Reading a minibinder's interface with a YcxB-like domain

The binder covers a largely helical face of a YcxB-like domain-containing protein from Levilactobacillus, where aromatic and aliphatic side chains lie among charged ones. It is a 63-residue minibinder with two helices joined by a loop.

Target sequence: MEDEPMTVTLEYTLSDVRQLFWHTTGRSLLALLTPLWIILTCTEYYTALLPLGWISGETIVLVVAEIGYITYYGNRWAHQYLQQWRNVWDGPTTFAFFDDRVVMHYFNEKTTIYYQQLYRVKKTHSAFYLRLNRHRTLLFRKRELPIDLRRFLTRLAKTRH

Starting binder: SPPPPSPSEAFARRLRLFAKIMKLVGSYIDKNPGRSFGSVEDDTPEEKLLDELLKAVQDYLDN

Computed backbone of the complex, before any changes:
Amino acid sequence: MEDEPMTVTLEYTLSDVRQLFWHTTGRSLLALLTPLWIILTCTEYYTALLPLGWISGETIVLVVAEIGYITYYGNRWAHQYLQQWRNVWDGPTTFAFFDDRVVMHYFNEKTTIYYQQLYRVKKTHSAFYLRLNRHRTLLFRKRELPIDLRRFLTRLAKTRH
Amino acid sequence: SPPPPSPSEAFARRLRLFAKIMKLVGSYIDKNPGRSFGSVEDDTPEEKLLDELLKAVQDYLDN
Repeated sequence: MEDEPMTVTLEYTLSDVRQLFWHTTGRSLLALLTPLWIILTCTEYYTALLPLGWISGETIVLVVAEIGYITYYGNRWAHQYLQQWRNVWDGPTTFAFFDDRVVMHYFNEKTTIYYQQLYRVKKTHSAFYLRLNRHRTLLFRKRELPIDLRRFLTRLAKTRH
Repeated sequence: SPPPPSPSEAFARRLRLFAKIMKLVGSYIDKNPGRSFGSVEDDTPEEKLLDELLKAVQDYLDN
């Protein structure tokens, strides 16, 4: 019973990798940089006596441009991530979850990742992220997972840091 | 004390700061693919980015 893995076969898209970027890095960068521009606007209003309308308009333009630049870098990140994990992202990949490891099967290759090696297991509203290290993360969308596997990954997220 | 900058001069200053900040952020993303921002025991790249951002902002405000 415990030796039988829970399996799922997934096929990822570029959109999934972009979502991964925004969850891991992009949202945090926006949360850092956007308040910075707001603070600078307030500082310039009080110290340089520039018209608030001009400063506010320019700040909005710069925040919009910041989002565009981060999106550009996020797309480059997504392409680099796909190159590193091409076999996982280039077609269906079967994941077999054992008690102590997950085995990835694609074509005639397999890769074994022990849960002790995971940097962190994170559960969000829509997905589980299994972080192998600072640079590699496996994404599992909840809607594609059977209930048994969702329960297992939830337990794993609670017991693994 | 210098006169207040014109709106075009003020915008040029902010554009230079914006370009510097985006260059720092881009470099961070390129050197750290797949990394979650500020979420781990080793925050050295995030600390370096924050330090560089604060220096750029301080230089801008001191100018």

At the start, the binder's first helix runs from target E44 and E58, past W37, to Y73 and W77. Its loop meets target T24 and T25, and its second helix rests on target L33, L36 and L40. All structures and binding outcomes here come from computation, and none is measured. Edits always refer to the binder, and each variant is compared with the baseline, the best design so far.

1. Is the interaction with the target likely to be reinforced by L17T/I29S/E41D? No, it is predicted to be badly undermined. In the baseline, binder L17 lies against target W37, and I29 nestles among target F21, L29, Y73 and W77, while the loop's E41 only grazes the surface. The variant cannot be placed reliably. Small polar side chains are plausibly poor partners for these greasy patches.

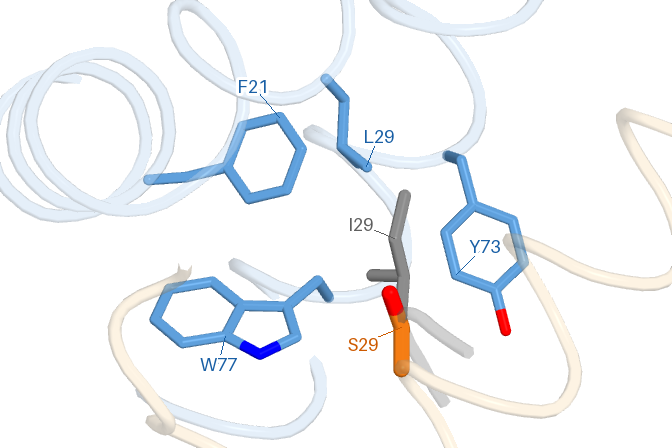
I29S beside target F21, L29, Y73 and W77, with the old side chain gray, the new one orange and target residues blue. Throughout, dashed lines are the polar contacts of just the one model drawn; the text follows the consensus of the predictions, so the two can differ.

2. Does K20E/R35Q/S36F/Y60F make the binder hold the target better? No, predicted binding is far worse. In the loop, binder Q35 lacks the arginine's backbone hydrogen bond to target T25, F36 moves from target T24 to V17 and L20, and F37 loses its backbone bond to T24. Binder F60 has no hydroxyl to offer target E44, and position 20 stays clear of the target. Lost hydrogen bonds may outweigh the new packing.

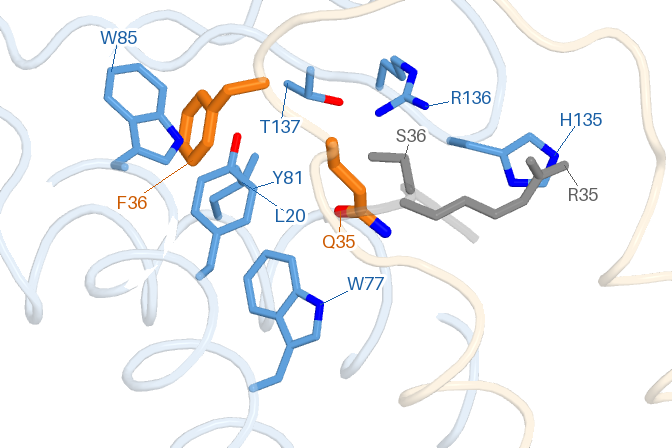
S36F and R35Q near target L20, W77 and H135, with the old binder laid onto the new pose.

3. In what direction, if any, would P5D/R14E/G26L/L61P move binding? Steeply downward, by prediction, with no dependable pose. Binder R14 forms salt bridges with target E44 and E58, so glutamate would face like charges. Proline removes binder L61's leucine contact with target L40 and can disrupt the second helix. Either could explain the fall; binder P5 and G26 have little contact to lose.

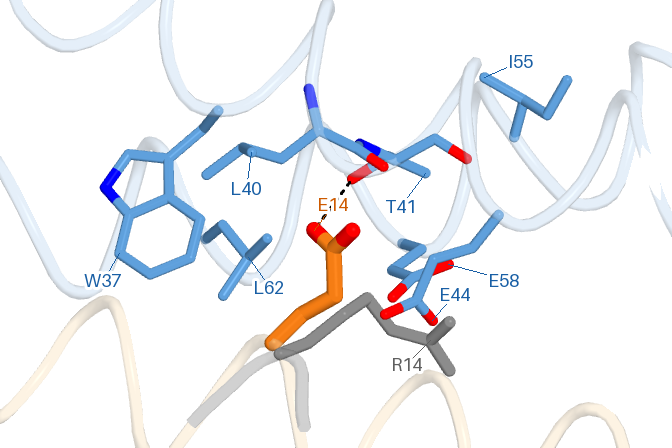
R14E with target W37, E44 and E58.

4. Which way does the affinity move with R14L/F18I/P33N? The predicted affinity drops sharply, and the binder's placement becomes uncertain. Leucine cannot keep binder R14's salt bridges, and isoleucine lacks the broad ring that F18 spreads across target W37, L62, A65, E66 and Y69. Binder P33 is only marginally in contact, so the helix edits are the likelier causes.

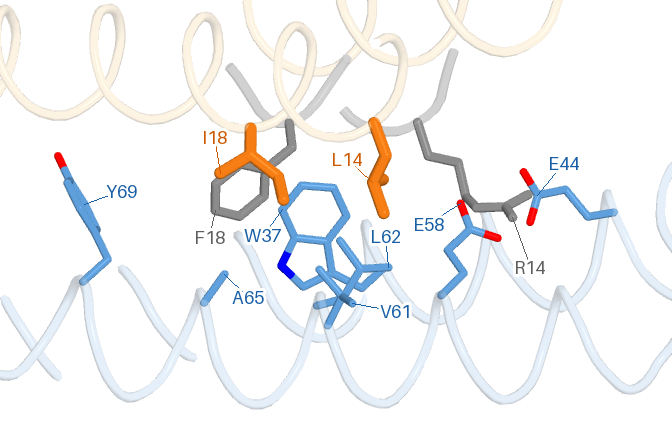
R14L and F18I with target W37, E44, E58 and L62.

5. Is the interaction likely to be strengthened by F11M/I29V/K31R/V40M? No, it is likely left much as it is, and the baseline stays. Binder M11 still meets target E58, and V29 keeps target F21, Y73 and W77, so these hydrophobic replacements seem tolerable. Neither R31 nor M40 of the binder makes steady contact. The pose shifts, costing the loop its backbone bonds to target T24 and T25 but bringing binder L54 onto target S28 and L29.

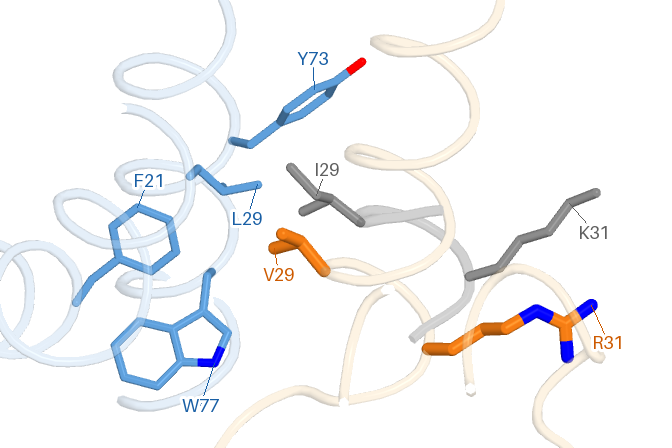
I29V and K31R with target F21, L29, Y73 and W77.

6. Does F18A/D30N/S39T/L61Y improve binding? No, it is predicted to bind worse. Binder A18 retains only target W37 from the patch that phenylalanine covers, and neutral N30 gives up the salt bridge to target R76. Binder T39 gains a backbone bond to target R120 and Y61 reaches target T43, but these apparently do not repay the losses, which include binder F37's bond to target T24.

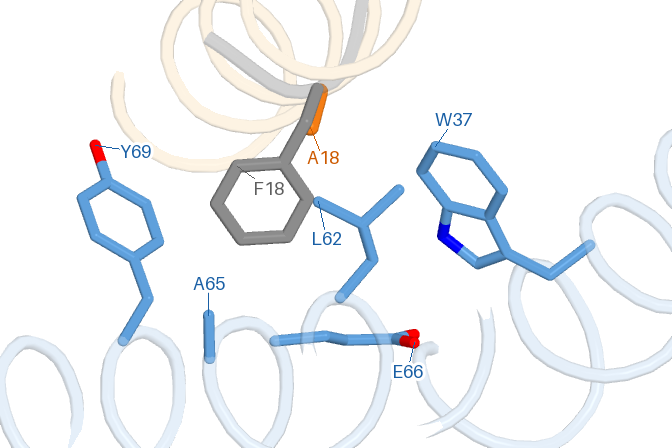
F18A with target W37, L62, A65, E66 and Y69.

7. In what direction, if any, would V25Y/Y28L/P33I/Y60P shift binding? Far downward in the prediction, which settles on no trustworthy pose. Binder V25, Y28 and P33 only brush the target, though a tyrosine at 25 might crowd it. Proline at 60 removes a hydrogen bond to target E44 and may distort the second helix.

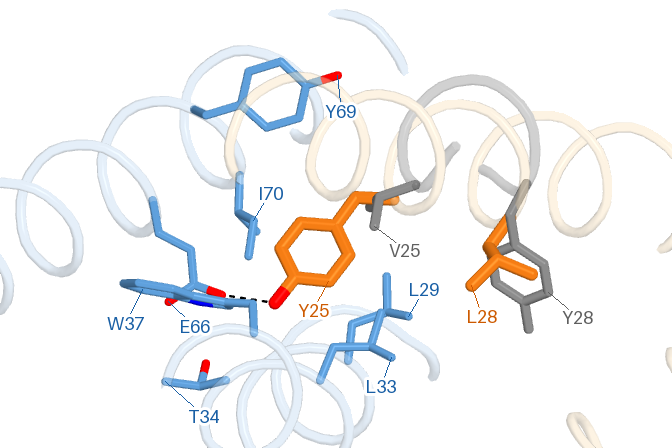
V25Y and Y28L near target L29, L33, W37 and Y69.

8. Which way does the affinity go with P7K/F18Y/M22A/L53A? The computed affinity falls a long way, and no reliable complex emerges. The alanines strip away side chains that reach target E66 and Y69 from binder M22, and target L33 from binder L53. Tyrosine adds a hydroxyl at the closely packed position 18, while P7 is peripheral. Lost hydrophobic bulk is a plausible cause, though no edit is isolated.

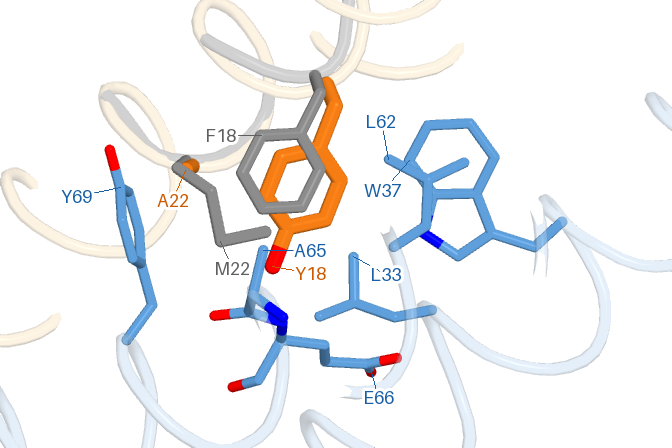
F18Y and M22A with target W37, L62, E66 and Y69.

9. Is the interaction likely to be reinforced by M22F/I29V/D30I? No, it is expected to weaken greatly, with no convincing pose. Since I29V is tolerated in variant 5, suspicion falls on the other edits. A rigid ring may not fit where flexible binder M22 meets target E66 and Y69, and isoleucine cannot replace D30's salt bridge to target R76.

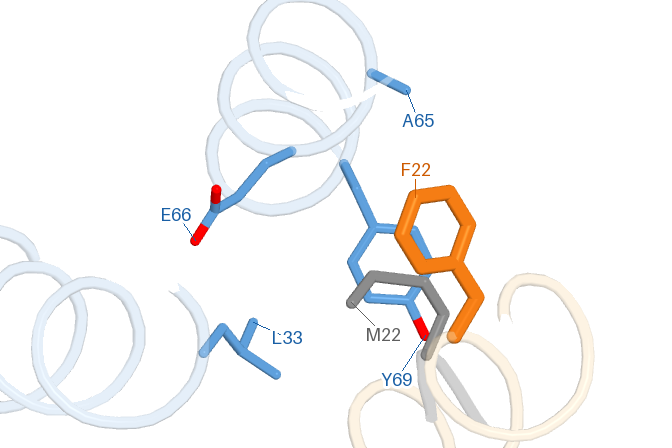
M22F with target L33, A65, E66 and Y69.

10. Does I21M/S36P/V40A/L61Y make for tighter binding? No, predicted binding stays about the same, and the baseline is kept. Binder M21 holds target W37 and adds L36, while Y61 still covers target L40, so both hydrophobic contacts survive. In the loop, P36 trades target T24 for T124 and Y129, and A40 lets go of target Y119, a contact that appears dispensable.

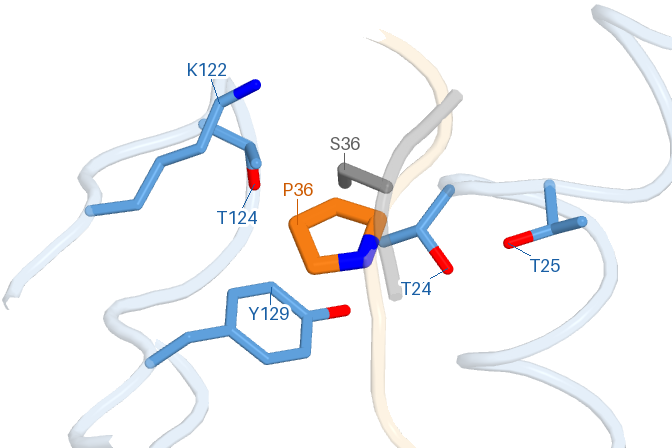
S36P with target T24, T124 and Y129, the old binder laid onto the new pose.

11. In what direction, if any, would V40T/K55F/Q58H move binding? Strongly upward, by prediction, and this variant becomes the baseline. Binder positions 55 and 58, in the second helix, previously make no steady contact. Now F55 lies against target Y119 and R134, while H58 meets target H23 and T24, hydrogen-bonds to R131 and makes a backbone bond to S28. Binder T40 is out of contact. The pose shifts, and the loop exchanges its backbone bonds for new ones, from binder N32 to target W77 and binder S36 to target T25. The gain probably comes from rings that can lie against arginines and, in histidine's case, also hydrogen-bond.

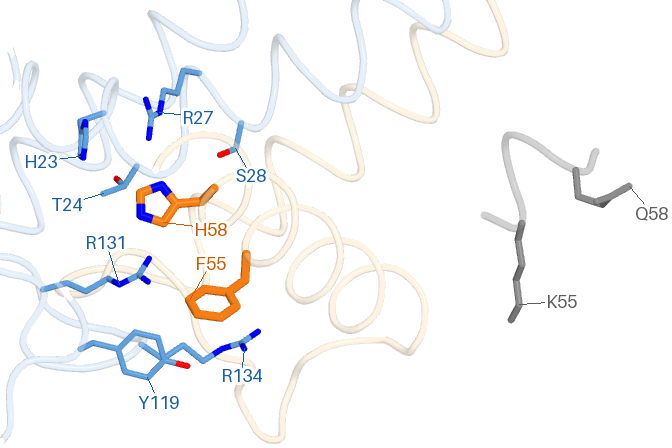
Q58H and K55F with target H23, T24, Y119, R131 and R134, the old binder laid onto the new pose.

12. Which way does the affinity move with K23L/S39N/D43S/L53I? The predicted affinity rises, and these edits join the baseline. Binder I53 rests on target L32 just as leucine does, L23 still only skims target Y69, and N39 and S43 have no steady partner. Binder S36 gains a hydrogen bond to target T24, but the edited residues' own contacts do not explain the improvement.

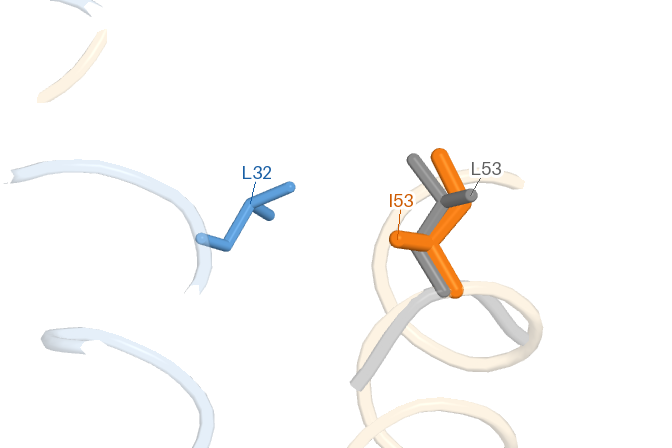
L53I beside target L32.

13. Is the interaction likely to be strengthened by L17K/D30E/R35E/L50M? No, it is likely undermined. Binder E30 keeps the salt bridge to target R76, E35 keeps its contacts with target W77 and H135, and position 50 remains marginal. The clearest change is that binder K17 largely leaves target W37, suggesting that a charged side chain suits this ring less well than leucine. Binder S36 also loses its bond to target T24.

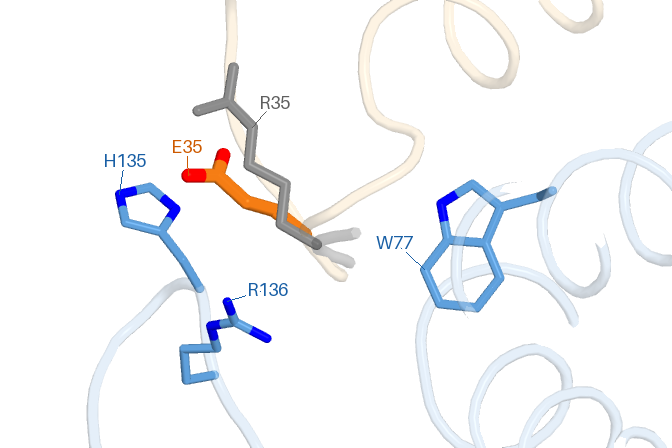
R35E with target W77, H135 and R136.

14. Does F18V/N32W/S36H help the binder bind? No, modelled binding gets worse. Binder V18 keeps target W37 and L62 but no longer reaches A65 or E66. The loop finds new partners: W32 hydrogen-bonds to target T25 and lies on W77, and H36 leaves target T24 and T25 for Y81 and R136. These new contacts seemingly fail to make up for the smaller side chain at 18 and the loop's former bonds.

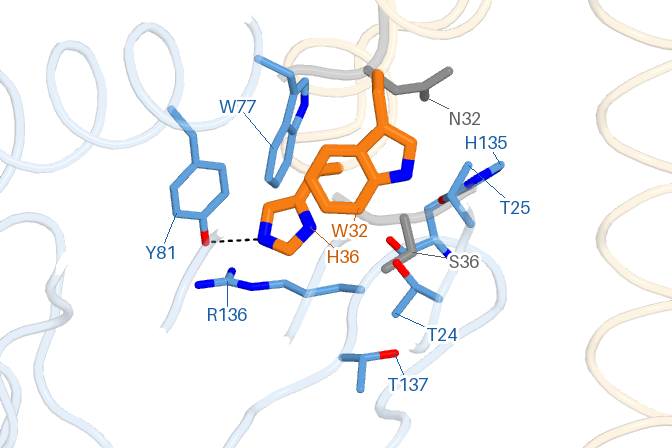
S36H and N32W with target T25, W77, Y81 and R136, the old binder laid onto the new pose.

15. In what direction, if any, would F18W/G26I/N32Y shift binding? Downward, according to the prediction. Binder W18 covers much the same patch and hydrogen-bonds to the backbone of target L62, I26 meets target Y69 and Y73, and Y32 keeps its backbone bond to target W77. Yet binder F11 leaves target L62, M22 loses its bond to target Y69, and S36 its bond to target T24. The added bulk may push neighbors out of place.

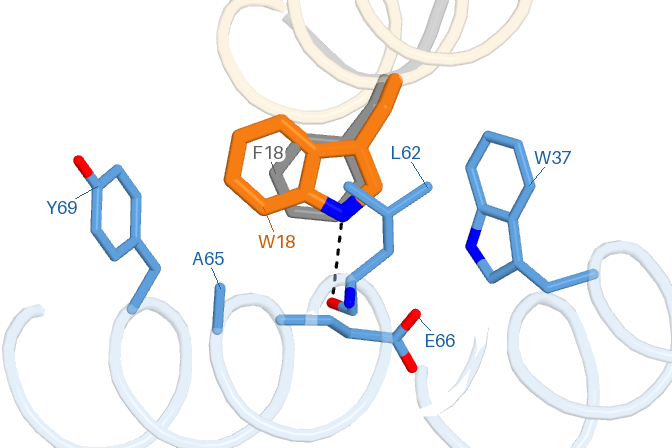
F18W with target W37, L62, A65 and Y69.

16. Which way does the affinity go with L17M/F37V/D62L? Far down, as modelled. Binder D62, in the second helix, hydrogen-bonds to target H23 and pairs with R27; leucine does neither, and sits against the basic target R120 and K122. Binder V37 loses the phenylalanine's hold on target T24 and T25, and M17 moves from target W37 to L36 and L40. Each loss could contribute.

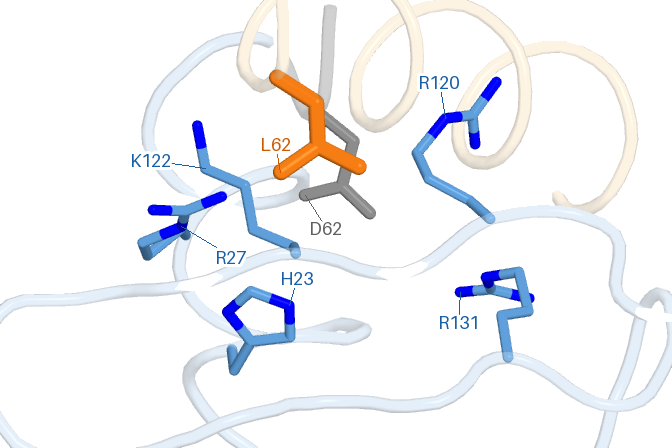
D62L with target H23, R27, R120 and K122.

17. Is the interaction likely to be reinforced by I21V/G34N/F55D? No, it is predicted to weaken. Binder V21 keeps target L33 and W37, and D55 even gains salt bridges to target R131 and R134. But N34 bonds to target Q84 in place of R136, and the loop loses its backbone bonds to target W77. The loop may need glycine's flexibility, or exposed salt bridges may be worth less than a ring at 55.

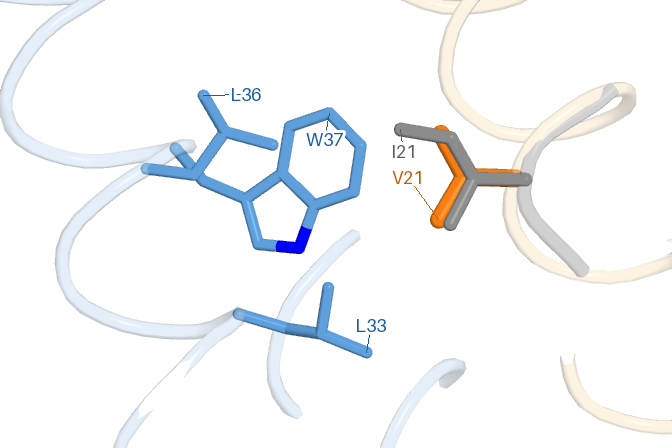
I21V with target L33, L36 and W37.

18. Does I53F/L54Y/N63V give better binding? No, computed binding is much worse. Binder F53 stays on target L32, Y54 adds target T25 to S28 and L29, and terminal V63 swaps a hydrogen bond to target R120 for a backbone bond to R131. Meanwhile binder I21 leaves target L33 and I29 leaves target F21. The larger rings may pry the first helix away, though the contacts hardly account for so large a fall.

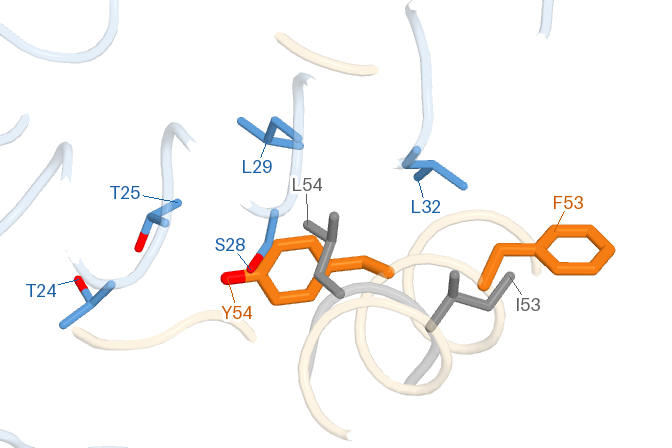
L54Y and I53F with target T25, S28, L29 and L32.

19. In what direction, if any, would R35G/F55V/H58N move binding? Sharply downward, by prediction. Binder V55 loses target R134, and N58 keeps none of histidine's contacts with target H23, T24, S28 and R131. Binder G35 bonds through its backbone to target T25 instead of W77, and the pose shifts. Together with variant 11, this suggests that the rings at 55 and 58 anchor the second helix.

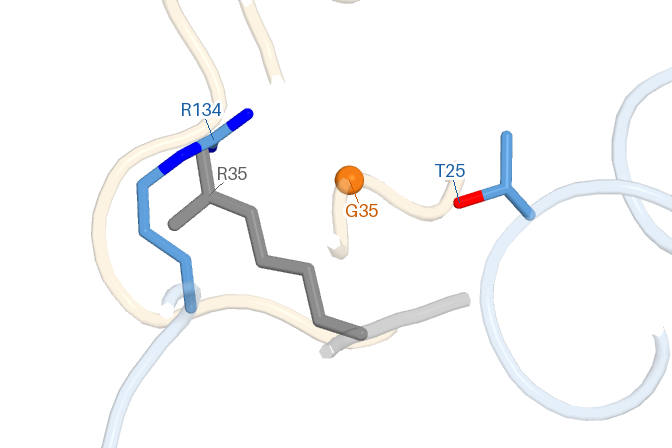
R35G with target T25 and R134, the old binder laid onto the new pose.

The best design overall is variant 12, which carries V40T/K55F/Q58H and K23L/S39N/D43S/L53I. It is predicted to bind far better than the starting binder, with a confidently modelled interface.

Final binder: SPPPPSPSEAFARRLRLFAKIMLLVGSYIDKNPGRSFGNTEDSTPEEKLLDEILFAVHDYLDN

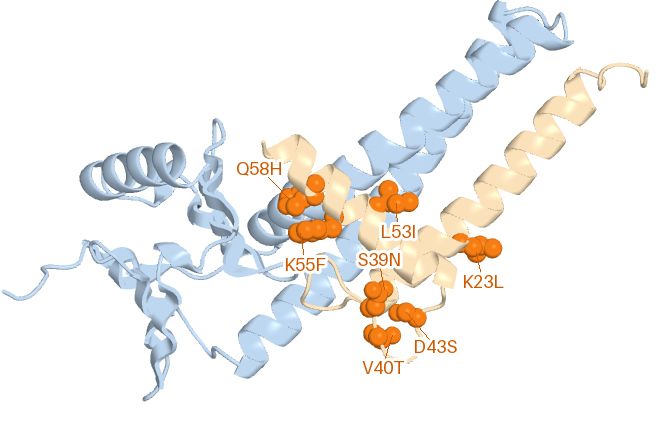
The whole final complex, with the target pale blue, the binder pale orange and side chains that differ from the start as orange spheres.

What does this target want from a binder? Because the edits come in groups, each preference is an inference. Along the first helix, the predictions favor arginine at 14 facing target E44 and E58, leucine at 17 against target W37, and phenylalanine at 18, where every replacement belongs to a weaker variant. They also favor methionine at 22, aliphatic side chains at 21 and 29, and an acid at 30 for target R76.

In the loop, they favor keeping G34, S36 and F37, which lie along target T24, T25, H135 and R136. In the second helix, they favor aliphatic residues at 53 and 54, phenylalanine at 55 against target R134, histidine at 58 beside target H23 and R131, and acids at 59 and 62 for target R120, R131 and R27. They disfavor prolines within that helix, polar or charged residues on the hydrophobic patches, the removal of acids that face target arginines, and extra bulk where the packing is already close.